# Nanobody mutations on a helical face of a DUF3572 domain-containing protein

Target, a DUF3572 domain-containing protein from Rhodospirillales (possibly one domain of a longer protein): MTPESAETVALKALAFIAADSDELERLLARTGLTPETLRSQAGDPALLGGVLDFLLEQDDRLLAFCQDAGLAPEETTRARSRLPGGAGEMVLP

Starting binder, a 116-residue nanobody (VHH): QVQLQESGGGLVQPGGSLRLSCAASGDISSFLAGGWYRQSPGKQRELVATIILGGITFHVYSVKGRFTISRENAKNAWYLQMNSLKPEDTGVYYCHAVDDDVEQSWGQGTQVTVSS

Residues are numbered sequentially along each chain as shown, not by an antibody scheme. All the structures here are computed models, and every verdict on binding is read from those models, not from an experiment.

## The site

The nanobody sits on a mostly helical face of the target. The middle of that face is greasy and finely textured: Leu11, Leu14, Ala15, Ala18, Ala19 and Leu24, with Leu28, Pro35 and Leu38 nearby. Charged target residues surround it, including Lys12, Glu25, Arg39 and Asp68.

In the starting model, CDR1 places Leu32 on target Leu24 and Pro35, and Ala33 on Ala18, while the backbone of Ser30 hydrogen-bonds to Arg39. In CDR2, Thr50 packs on Ala19, Ile52 on Leu14 and Ala15, Leu53 on Arg39, Ile56 on Leu11, and Phe58 on Lys12, Phe16, Asp68 and Ala69. In CDR3, Val98 and Val102 cover Ser21, with Val102 also reaching Leu24 and Glu25, and Gln104 hydrogen-bonds to Ser21.

The framework joins in. The Tyr37 side chain hydrogen-bonds to the backbone of Ala19, Leu47 packs on Ala19, Tyr61 pairs backbone to backbone with Asp68, and Lys64 forms a salt bridge with Glu4.

Each design below changes the template, meaning the best design so far. The first template is the starting nanobody.

## T50F

Thr50 is a small CDR2 residue resting on target Ala19. This mutation gives it a large aromatic ring.

The design is expected to be a much weaker binder, so the template stays as it is. Phe50 packs on Ala15 and Ala18 instead, and the whole pose shifts. Leu32 picks up Leu38 and Arg39, and Ile52 picks up Arg39, but Ala33 leaves Ala18, Leu47 leaves Ala19, and Tyr37 loses its hydrogen bond to the Ala19 backbone. The likely reason is size: the ring seems too big for this spot.

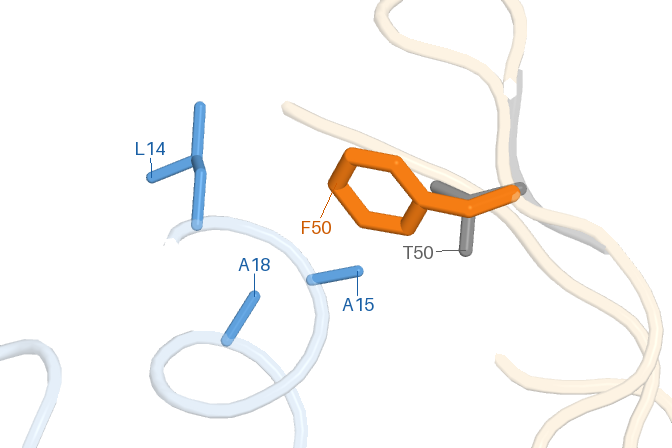
T50F in close-up, with the old side chain in gray, the new one in orange and target residues Leu14, Ala15 and Ala18 in blue; the old binder is laid onto the new pose. In every panel, a dashed line is a polar contact in that particular model; the discussion ignores those that don't recur across predictions.

## V102I

Val102, in CDR3, packs on target Ser21, Leu24 and Glu25. Isoleucine keeps the branched, nonpolar character and adds one carbon.

Predicted binding is about the same, and the template is unchanged. Ile102 holds all three contacts and adds Leu28. The extra greasy contact is reasonable chemistry, but it brings no clear predicted gain.

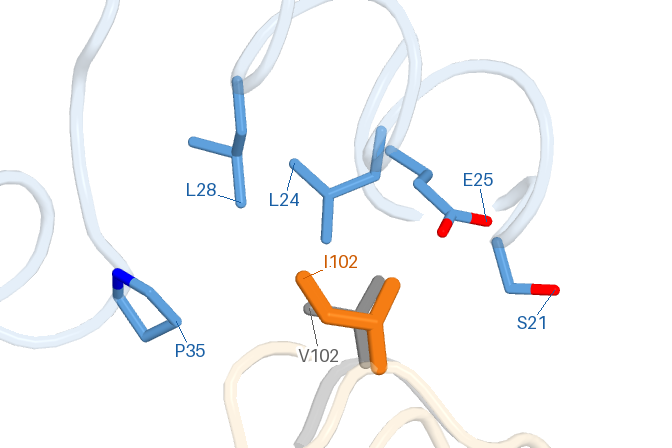
V102I in close-up, with target residues Ser21, Leu24, Glu25, Leu28 and Pro35.

## S30D + I56W + V98H

Three mutations arrive together. Ser30 in CDR1 uses its backbone to hydrogen-bond to Arg39, Ile56 in CDR2 packs on Leu11, and Val98 in CDR3 packs on Ser21. They become an acid, a large aromatic and a polar ring.

A large loss of binding is predicted, and the template stays. The model does not settle on a trustworthy placement, so there are no new contacts worth reading. An acid facing Arg39 might look attractive on paper, but this design cannot show whether it helps, nor which of the three mutations does the damage.

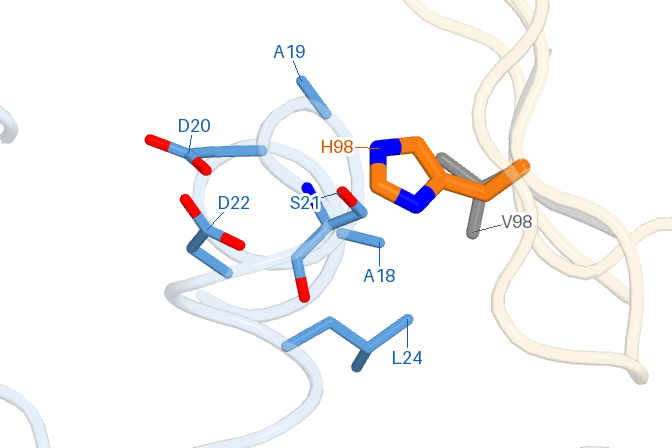
V98H in close-up, with the variant laid onto the earlier design's pose and target residues Ala18, Ala19, Asp20, Ser21, Asp22 and Leu24 drawn.

## L53S

Leu53, in CDR2, lies against target Arg39. Serine swaps a greasy side chain for a short polar one.

This design is predicted to boost binding and becomes the new template. Ser53 still touches Arg39. Elsewhere, Leu32 gains a contact with Arg39 and Tyr61 gains one with Ala69. Those additions fit the improvement, though the contacts at position 53 itself don't explain why serine should beat leucine.

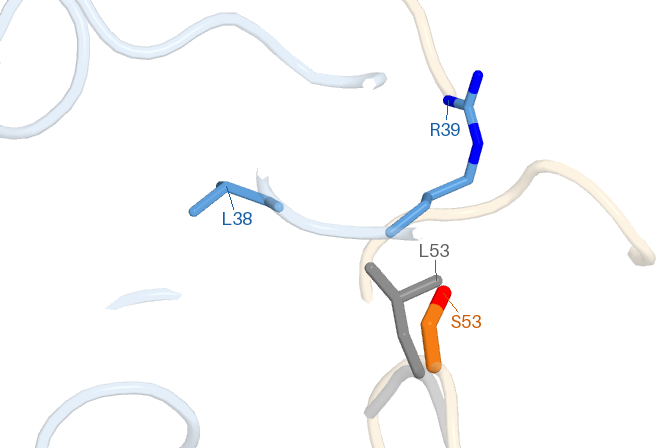
L53S in close-up, with target residues Leu38 and Arg39.

## T57E

Thr57 is at the edge of CDR2, with only a glancing touch on target Lys12 and Ala15. Glutamate makes it longer and negatively charged.

The prediction is a much weaker binder, and the template keeps Thr57. Glu57 makes no lasting contact with the target, not even with the oppositely charged Lys12. Losing such a light touch hardly accounts for so large a drop, so the contacts leave this result unexplained.

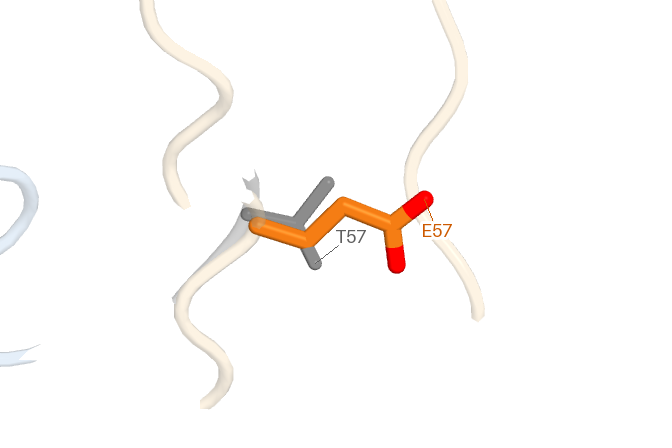
T57E in close-up, with no target residue close enough to be drawn.

## F31L + G34M + S53F

Phe31 and Gly34, both in CDR1, make no lasting contact with the target. Ser53 is the residue now lying on Arg39. The design turns them into leucine, methionine and phenylalanine.

Together they are expected to give a stronger binder, and all three carry forward in the template. Phe53 spreads over Leu14, Leu38, Arg39 and Ala42, while Leu31 and Met34 still don't reach the target in any steady way. The recent contacts of Leu32 with Arg39 and Tyr61 with Ala69 disappear. A large nonpolar ring plausibly suits the greasy patch around Leu14 and Leu38, but the three mutations are never separated, so Phe53 cannot take sole credit.

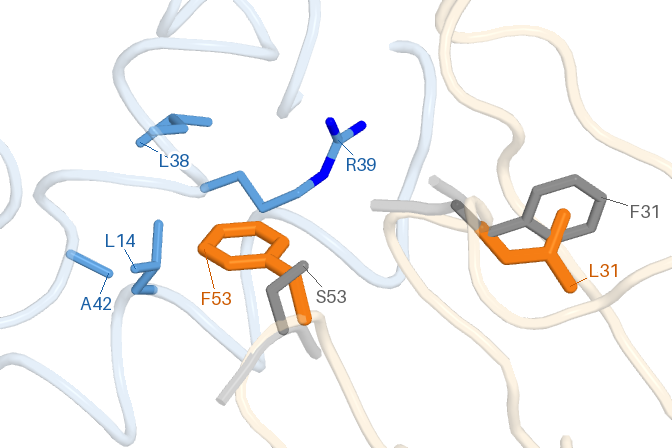
S53F and F31L in close-up, with target residues Leu14, Leu38, Arg39 and Ala42.

## L32W + T50L + F53R

Leu32 packs on Leu24 and Pro35, Thr50 now packs on both Ala15 and Ala19, and Phe53 covers its four-residue patch. The mutations bring in a bulkier aromatic, a larger aliphatic and a positive charge.

This combination is predicted to diminish binding severely, so the template holds. No reliable arrangement emerges at any of the three positions. Putting an arginine where Phe53 met Arg39 sets like charges near each other, which may contribute, but the separate effects can't be untangled.

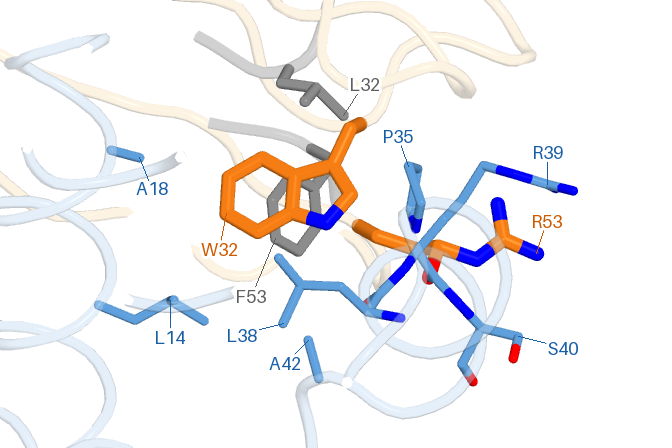
L32W and F53R in close-up, with target residues Leu14, Ala18, Pro35, Leu38, Arg39, Ser40 and Ala42.

## V98I

Val98 packs on target Ser21. Isoleucine is a slightly larger version of the same kind of side chain.

No clear change in binding is predicted, and the template keeps valine. Ile98 touches Ala19 and Asp20 as well as Ser21. In exchange, Leu32 leaves Leu24, Ala33 leaves Ala18, and the His96 side chain loses its hydrogen bond to the Ala19 backbone. The local gains and the losses elsewhere may roughly cancel.

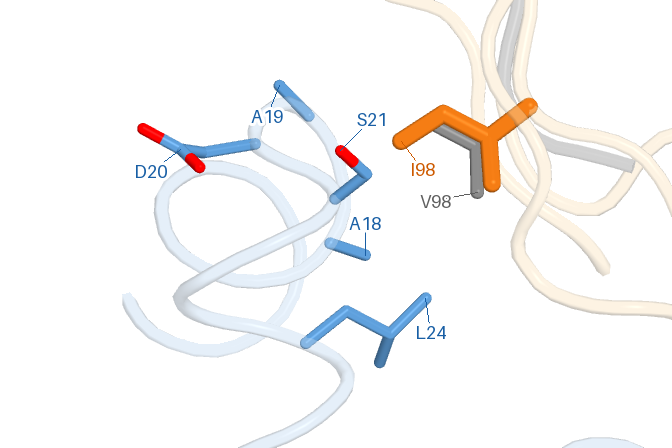
V98I in close-up, with target residues Ala18, Ala19, Asp20, Ser21 and Leu24.

## L32I + T50M + H96L

Leu32 packs on Leu24 and Pro35, Thr50 on Ala15 and Ala19, and the side chain of His96 hydrogen-bonds to the backbone of Ala19. All three become nonpolar residues here, and Ile32 has the same number of atoms as the leucine it replaces.

The design is expected to bind much more weakly and is set aside. Ile32 only grazes Leu24, Pro35 and Arg39, Met50 keeps Ala19 but not Ala15, and Leu96 has no steady contact. Tyr37 now packs on Ala19, but Ala33, Phe58 and Val98 lose their contacts with Ala18, Phe16 and Ser21. Leucine cannot replace the hydrogen bond from the His96 side chain, which is one probable cost among several.

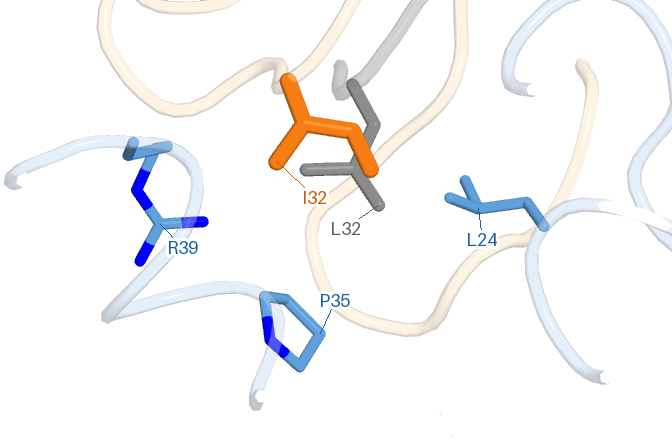
L32I in close-up, with target residues Leu24, Pro35 and Arg39.

## I52F + F53M + V98F

Ile52 packs on Leu14 and Ala15, Phe53 on Leu14, Leu38, Arg39 and Ala42, and Val98 on Ser21. Every replacement is nonpolar, so this design mainly alters size and shape.

A large predicted loss follows, and the template is kept. The model gives no dependable position for the new side chains. Greasiness alone evidently doesn't secure the interface in the predictions, and two added rings may be too bulky, though no single mutation can be blamed.

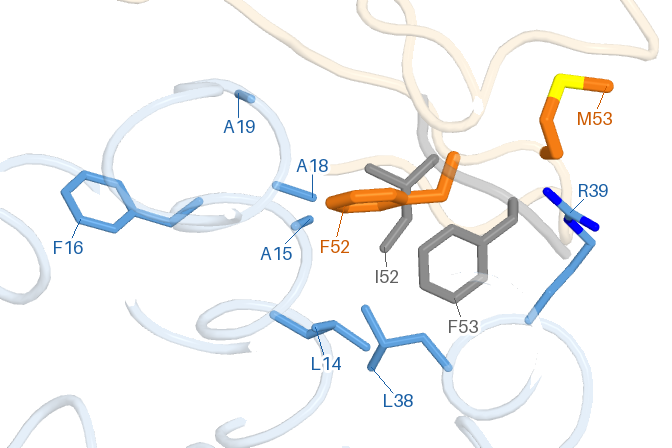
I52F and F53M in close-up, with the variant laid onto the earlier design's pose and target residues Leu14, Ala15, Phe16, Ala18, Ala19, Leu38 and Arg39 drawn.

## L32A + T50R + I52P

The same Leu32 and Ile52 contacts are at stake, along with Thr50 on Ala15 and Ala19. Leu32 is cut back to alanine, Thr50 becomes a long positive residue, and Ile52 becomes proline.

Binding is predicted to fall sharply, and none of the mutations is kept. Their placement is too uncertain to assign contacts. Less nonpolar surface at position 32 and a charge set against alanines at position 50 are both plausible problems, but they are tested only together.

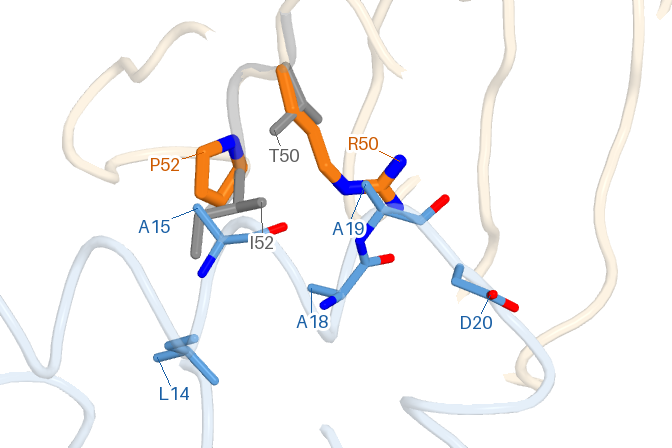
I52P and T50R in close-up, with the variant laid onto the earlier design's pose and target residues Leu14, Ala15, Ala18, Ala19 and Asp20 drawn.

## I52E + F53H + D100Y

Ile52 and Phe53 cover the Leu14 side of the site, while Asp100 in CDR3 forms a salt bridge with Arg39 in this comparison. The mutations introduce an acid, a polar ring and a neutral aromatic.

This is expected to be a far weaker binder, leaving the template as before. Again the model offers no firm placement. Glutamate is a poor chemical match for Leu14 and Ala15, and tyrosine cannot keep the Asp100 salt bridge. Either could matter, and the design doesn't say which does.

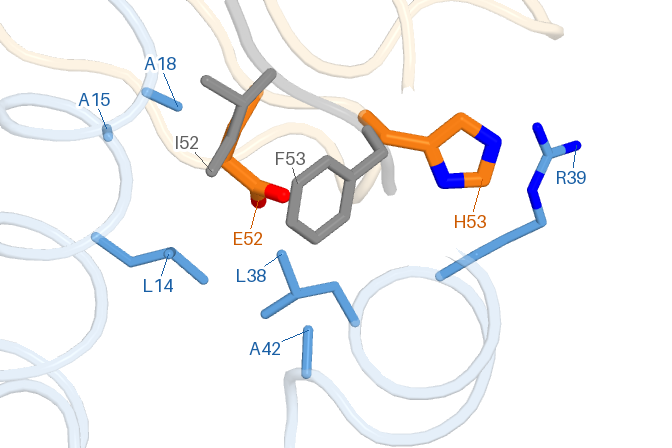
F53H and I52E in close-up, with target residues Leu14, Ala15, Ala18, Leu38, Arg39 and Ala42.

## E103R + Q104S

These neighbours sit late in CDR3. Glu103 has no steady target contact, whereas Gln104 both packs on and hydrogen-bonds to Ser21. The pair becomes arginine and serine.

A gain in binding is predicted, and both mutations enter the template. Ser104 keeps the hydrogen bond to Ser21 but not the packing, and Arg103 still has no lasting contact. Exchanging a negative charge for a positive one may suit a target rich in acidic residues, but the contacts don't show this, and the two contributions remain unseparated.

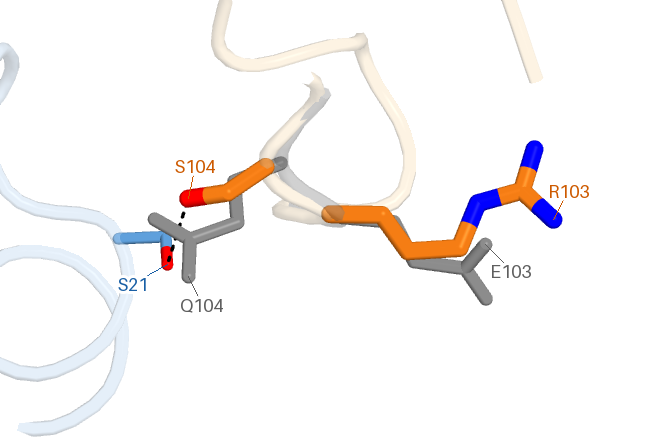
Q104S and E103R in close-up, with target residue Ser21.

## S30N + T50A + D100V

Ser30 hydrogen-bonds to Arg39 through its backbone, and Thr50 packs on Ala15 and Ala19. Asp100 is modelled this time with only a light touch on Pro35 and Arg39, so its earlier salt bridge is not a constant feature.

The predicted loss is large, and the template remains in place. Asn30 still hydrogen-bonds to Arg39, and Val100 touches the same two residues lightly. Ala50, however, barely reaches Ala19 and loses Ala15. The smaller side chain probably leaves too little packing, though the other two mutations may share the cost.

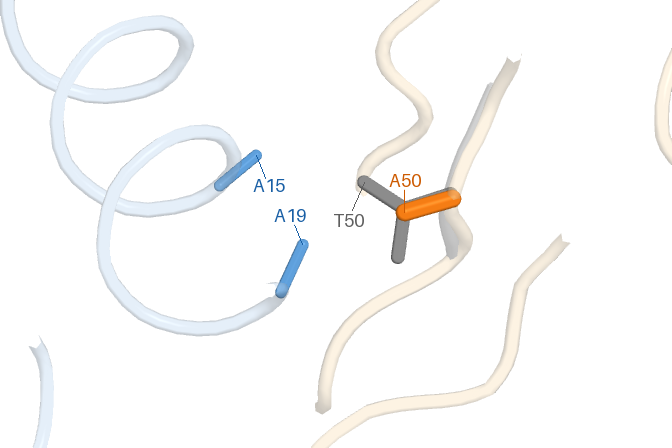
T50A in close-up, with target residues Ala15 and Ala19.

## A33M + V98T + S104Y

Ala33 packs on Ala18, Val98 on Ser21, and Ser104 hydrogen-bonds to Ser21. They become a longer nonpolar residue, a more polar one and a large aromatic.

The design is predicted to be a much weaker binder, and the template stays put. Met33 reaches Ala18 and Ala19, Thr98 merely brushes Ala18 and Leu24, and Tyr104 packs on Ser21 without the hydrogen bond. Tyr37 gains packing on Ala19, while Leu32 loses Leu24, Thr50 loses Ala19 and Phe58 loses Phe16. The added bulk may disturb the close fit, but the blame can't be divided.

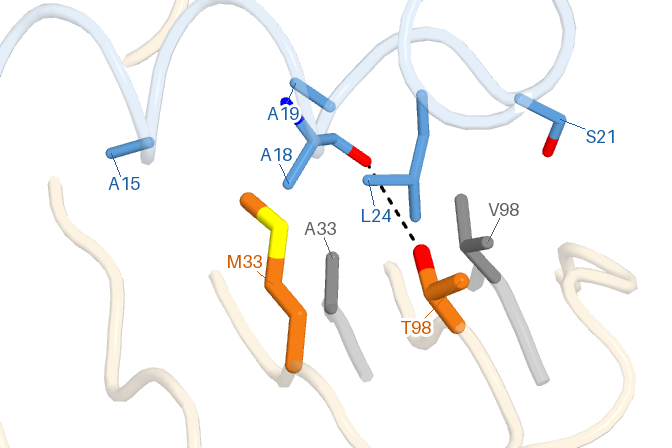
A33M and V98T in close-up, with target residues Ala15, Ala18, Ala19, Ser21 and Leu24.

## S29A + I52V

Ser29, in CDR1, lightly touches Arg39, and Ile52 packs on Leu14 and Ala15. Both mutations trim the side chain slightly.

Predicted binding stays about level, so neither is adopted. The backbone of Ala29 hydrogen-bonds to Arg39. Val52 gives up Leu14 but packs on Ala15 and Ala18, Phe53 trades Ala42 for Ala18, and Ala33 loses Ala18. Valine is still branched and nonpolar, which probably explains why the site tolerates it.

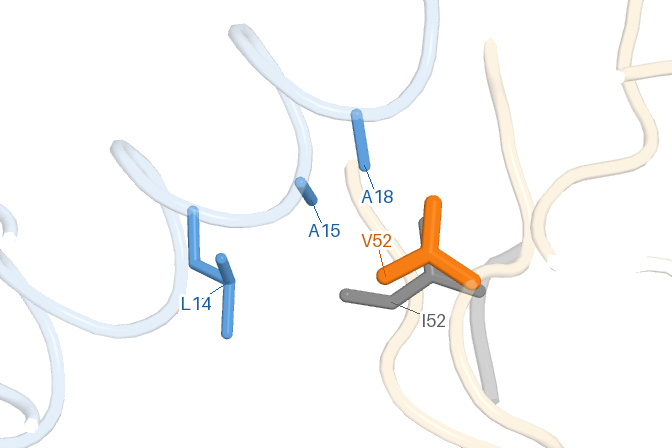
I52V in close-up, with target residues Leu14, Ala15 and Ala18.

## V98K

Val98 returns, packed on Ser21 as before. Lysine is long and positively charged, and here it is the only mutation.

Binding is expected to weaken greatly, and the template keeps Val98. Lys98 touches Ser21 and also Leu24, yet Leu32 loses Leu24, Ser30 loses its backbone hydrogen bond to Arg39, and His96 loses the one to the Ala19 backbone. A charged side chain is likely a poor match for the nonpolar surface at Leu24.

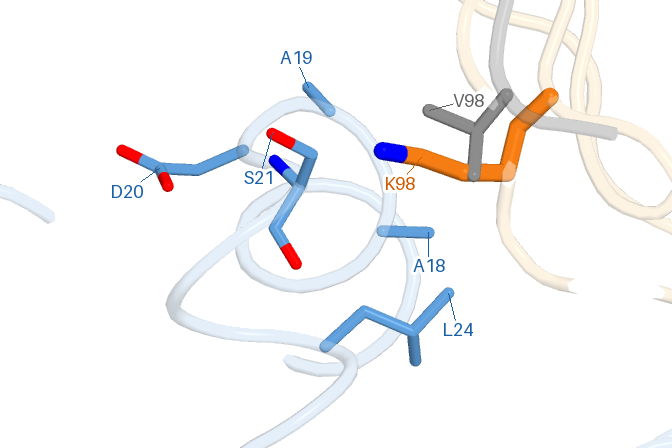
V98K in close-up, with target residues Ala18, Ala19, Asp20, Ser21 and Leu24.

## I52V

This is the Ile52 mutation on its own, with Ser29 left in place. Ile52 starts from its usual contacts with Leu14 and Ala15.

No clear difference in binding is predicted, and isoleucine stays. Val52 again packs on Ala15 and Ala18, with the same exchanges at Phe53 and Ala33 as when S29A was present. The small change in nonpolar bulk appears tolerable by itself.

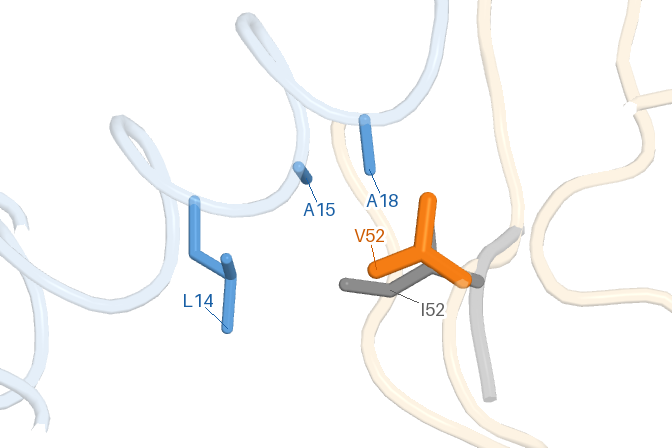
I52V in close-up, with target residues Leu14, Ala15 and Ala18.

## The best design

The overall best is the template set by E103R + Q104S. Relative to the start it carries F31L, G34M, L53F, E103R and Q104S, and it is predicted to be a much stronger binder.

Final binder: QVQLQESGGGLVQPGGSLRLSCAASGDISSLLAMGWYRQSPGKQRELVATIIFGGITFHVYSVKGRFTISRENAKNAWYLQMNSLKPEDTGVYYCHAVDDDVRSSWGQGTQVTVSS

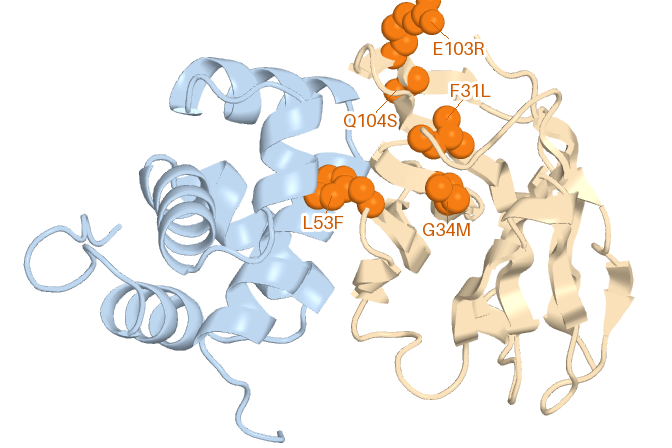
The whole final complex, with the target in pale blue, the binder in pale orange and the side chains that differ from the start as orange spheres.

## What this target wants from a binder

The predictions favor a nonpolar core fitted closely to the target's leucines and alanines. Position 52 wants a branched aliphatic: isoleucine and valine come out alike, while phenylalanine, proline and glutamate appear only in failing combinations. At position 53, phenylalanine is the favored choice, covering Leu14, Leu38, Arg39 and Ala42, although it arrived with two other mutations. Serine also improves on leucine there, so greasiness is not the whole story.

Position 50 calls for restraint. Threonine fits between Ala15 and Ala19, and phenylalanine alone is costly. Leucine, methionine, arginine and alanine all sit in failing combinations, which agrees with a narrow size limit but doesn't prove it. Leu32 is worth keeping on Leu24 and Pro35, since tryptophan, isoleucine and alanine all occur in weaker designs, never alone.

In CDR3, keep position 98 aliphatic: valine and isoleucine are equivalent, and lysine alone is strongly disfavored. Valine or isoleucine serves at 102. A small serine at 104 can keep the hydrogen bond to Ser21, and arginine at 103 came with it in the improved pair. Keeping the hydrogen bonds from the Tyr37 and His96 side chains to the Ala19 backbone is also sensible, though neither is tested alone.

Above all, the predictions advise against oversized groups near the alanines and charges pressed into the greasy center. They also warn against glutamate at position 57, for reasons the contacts don't reveal.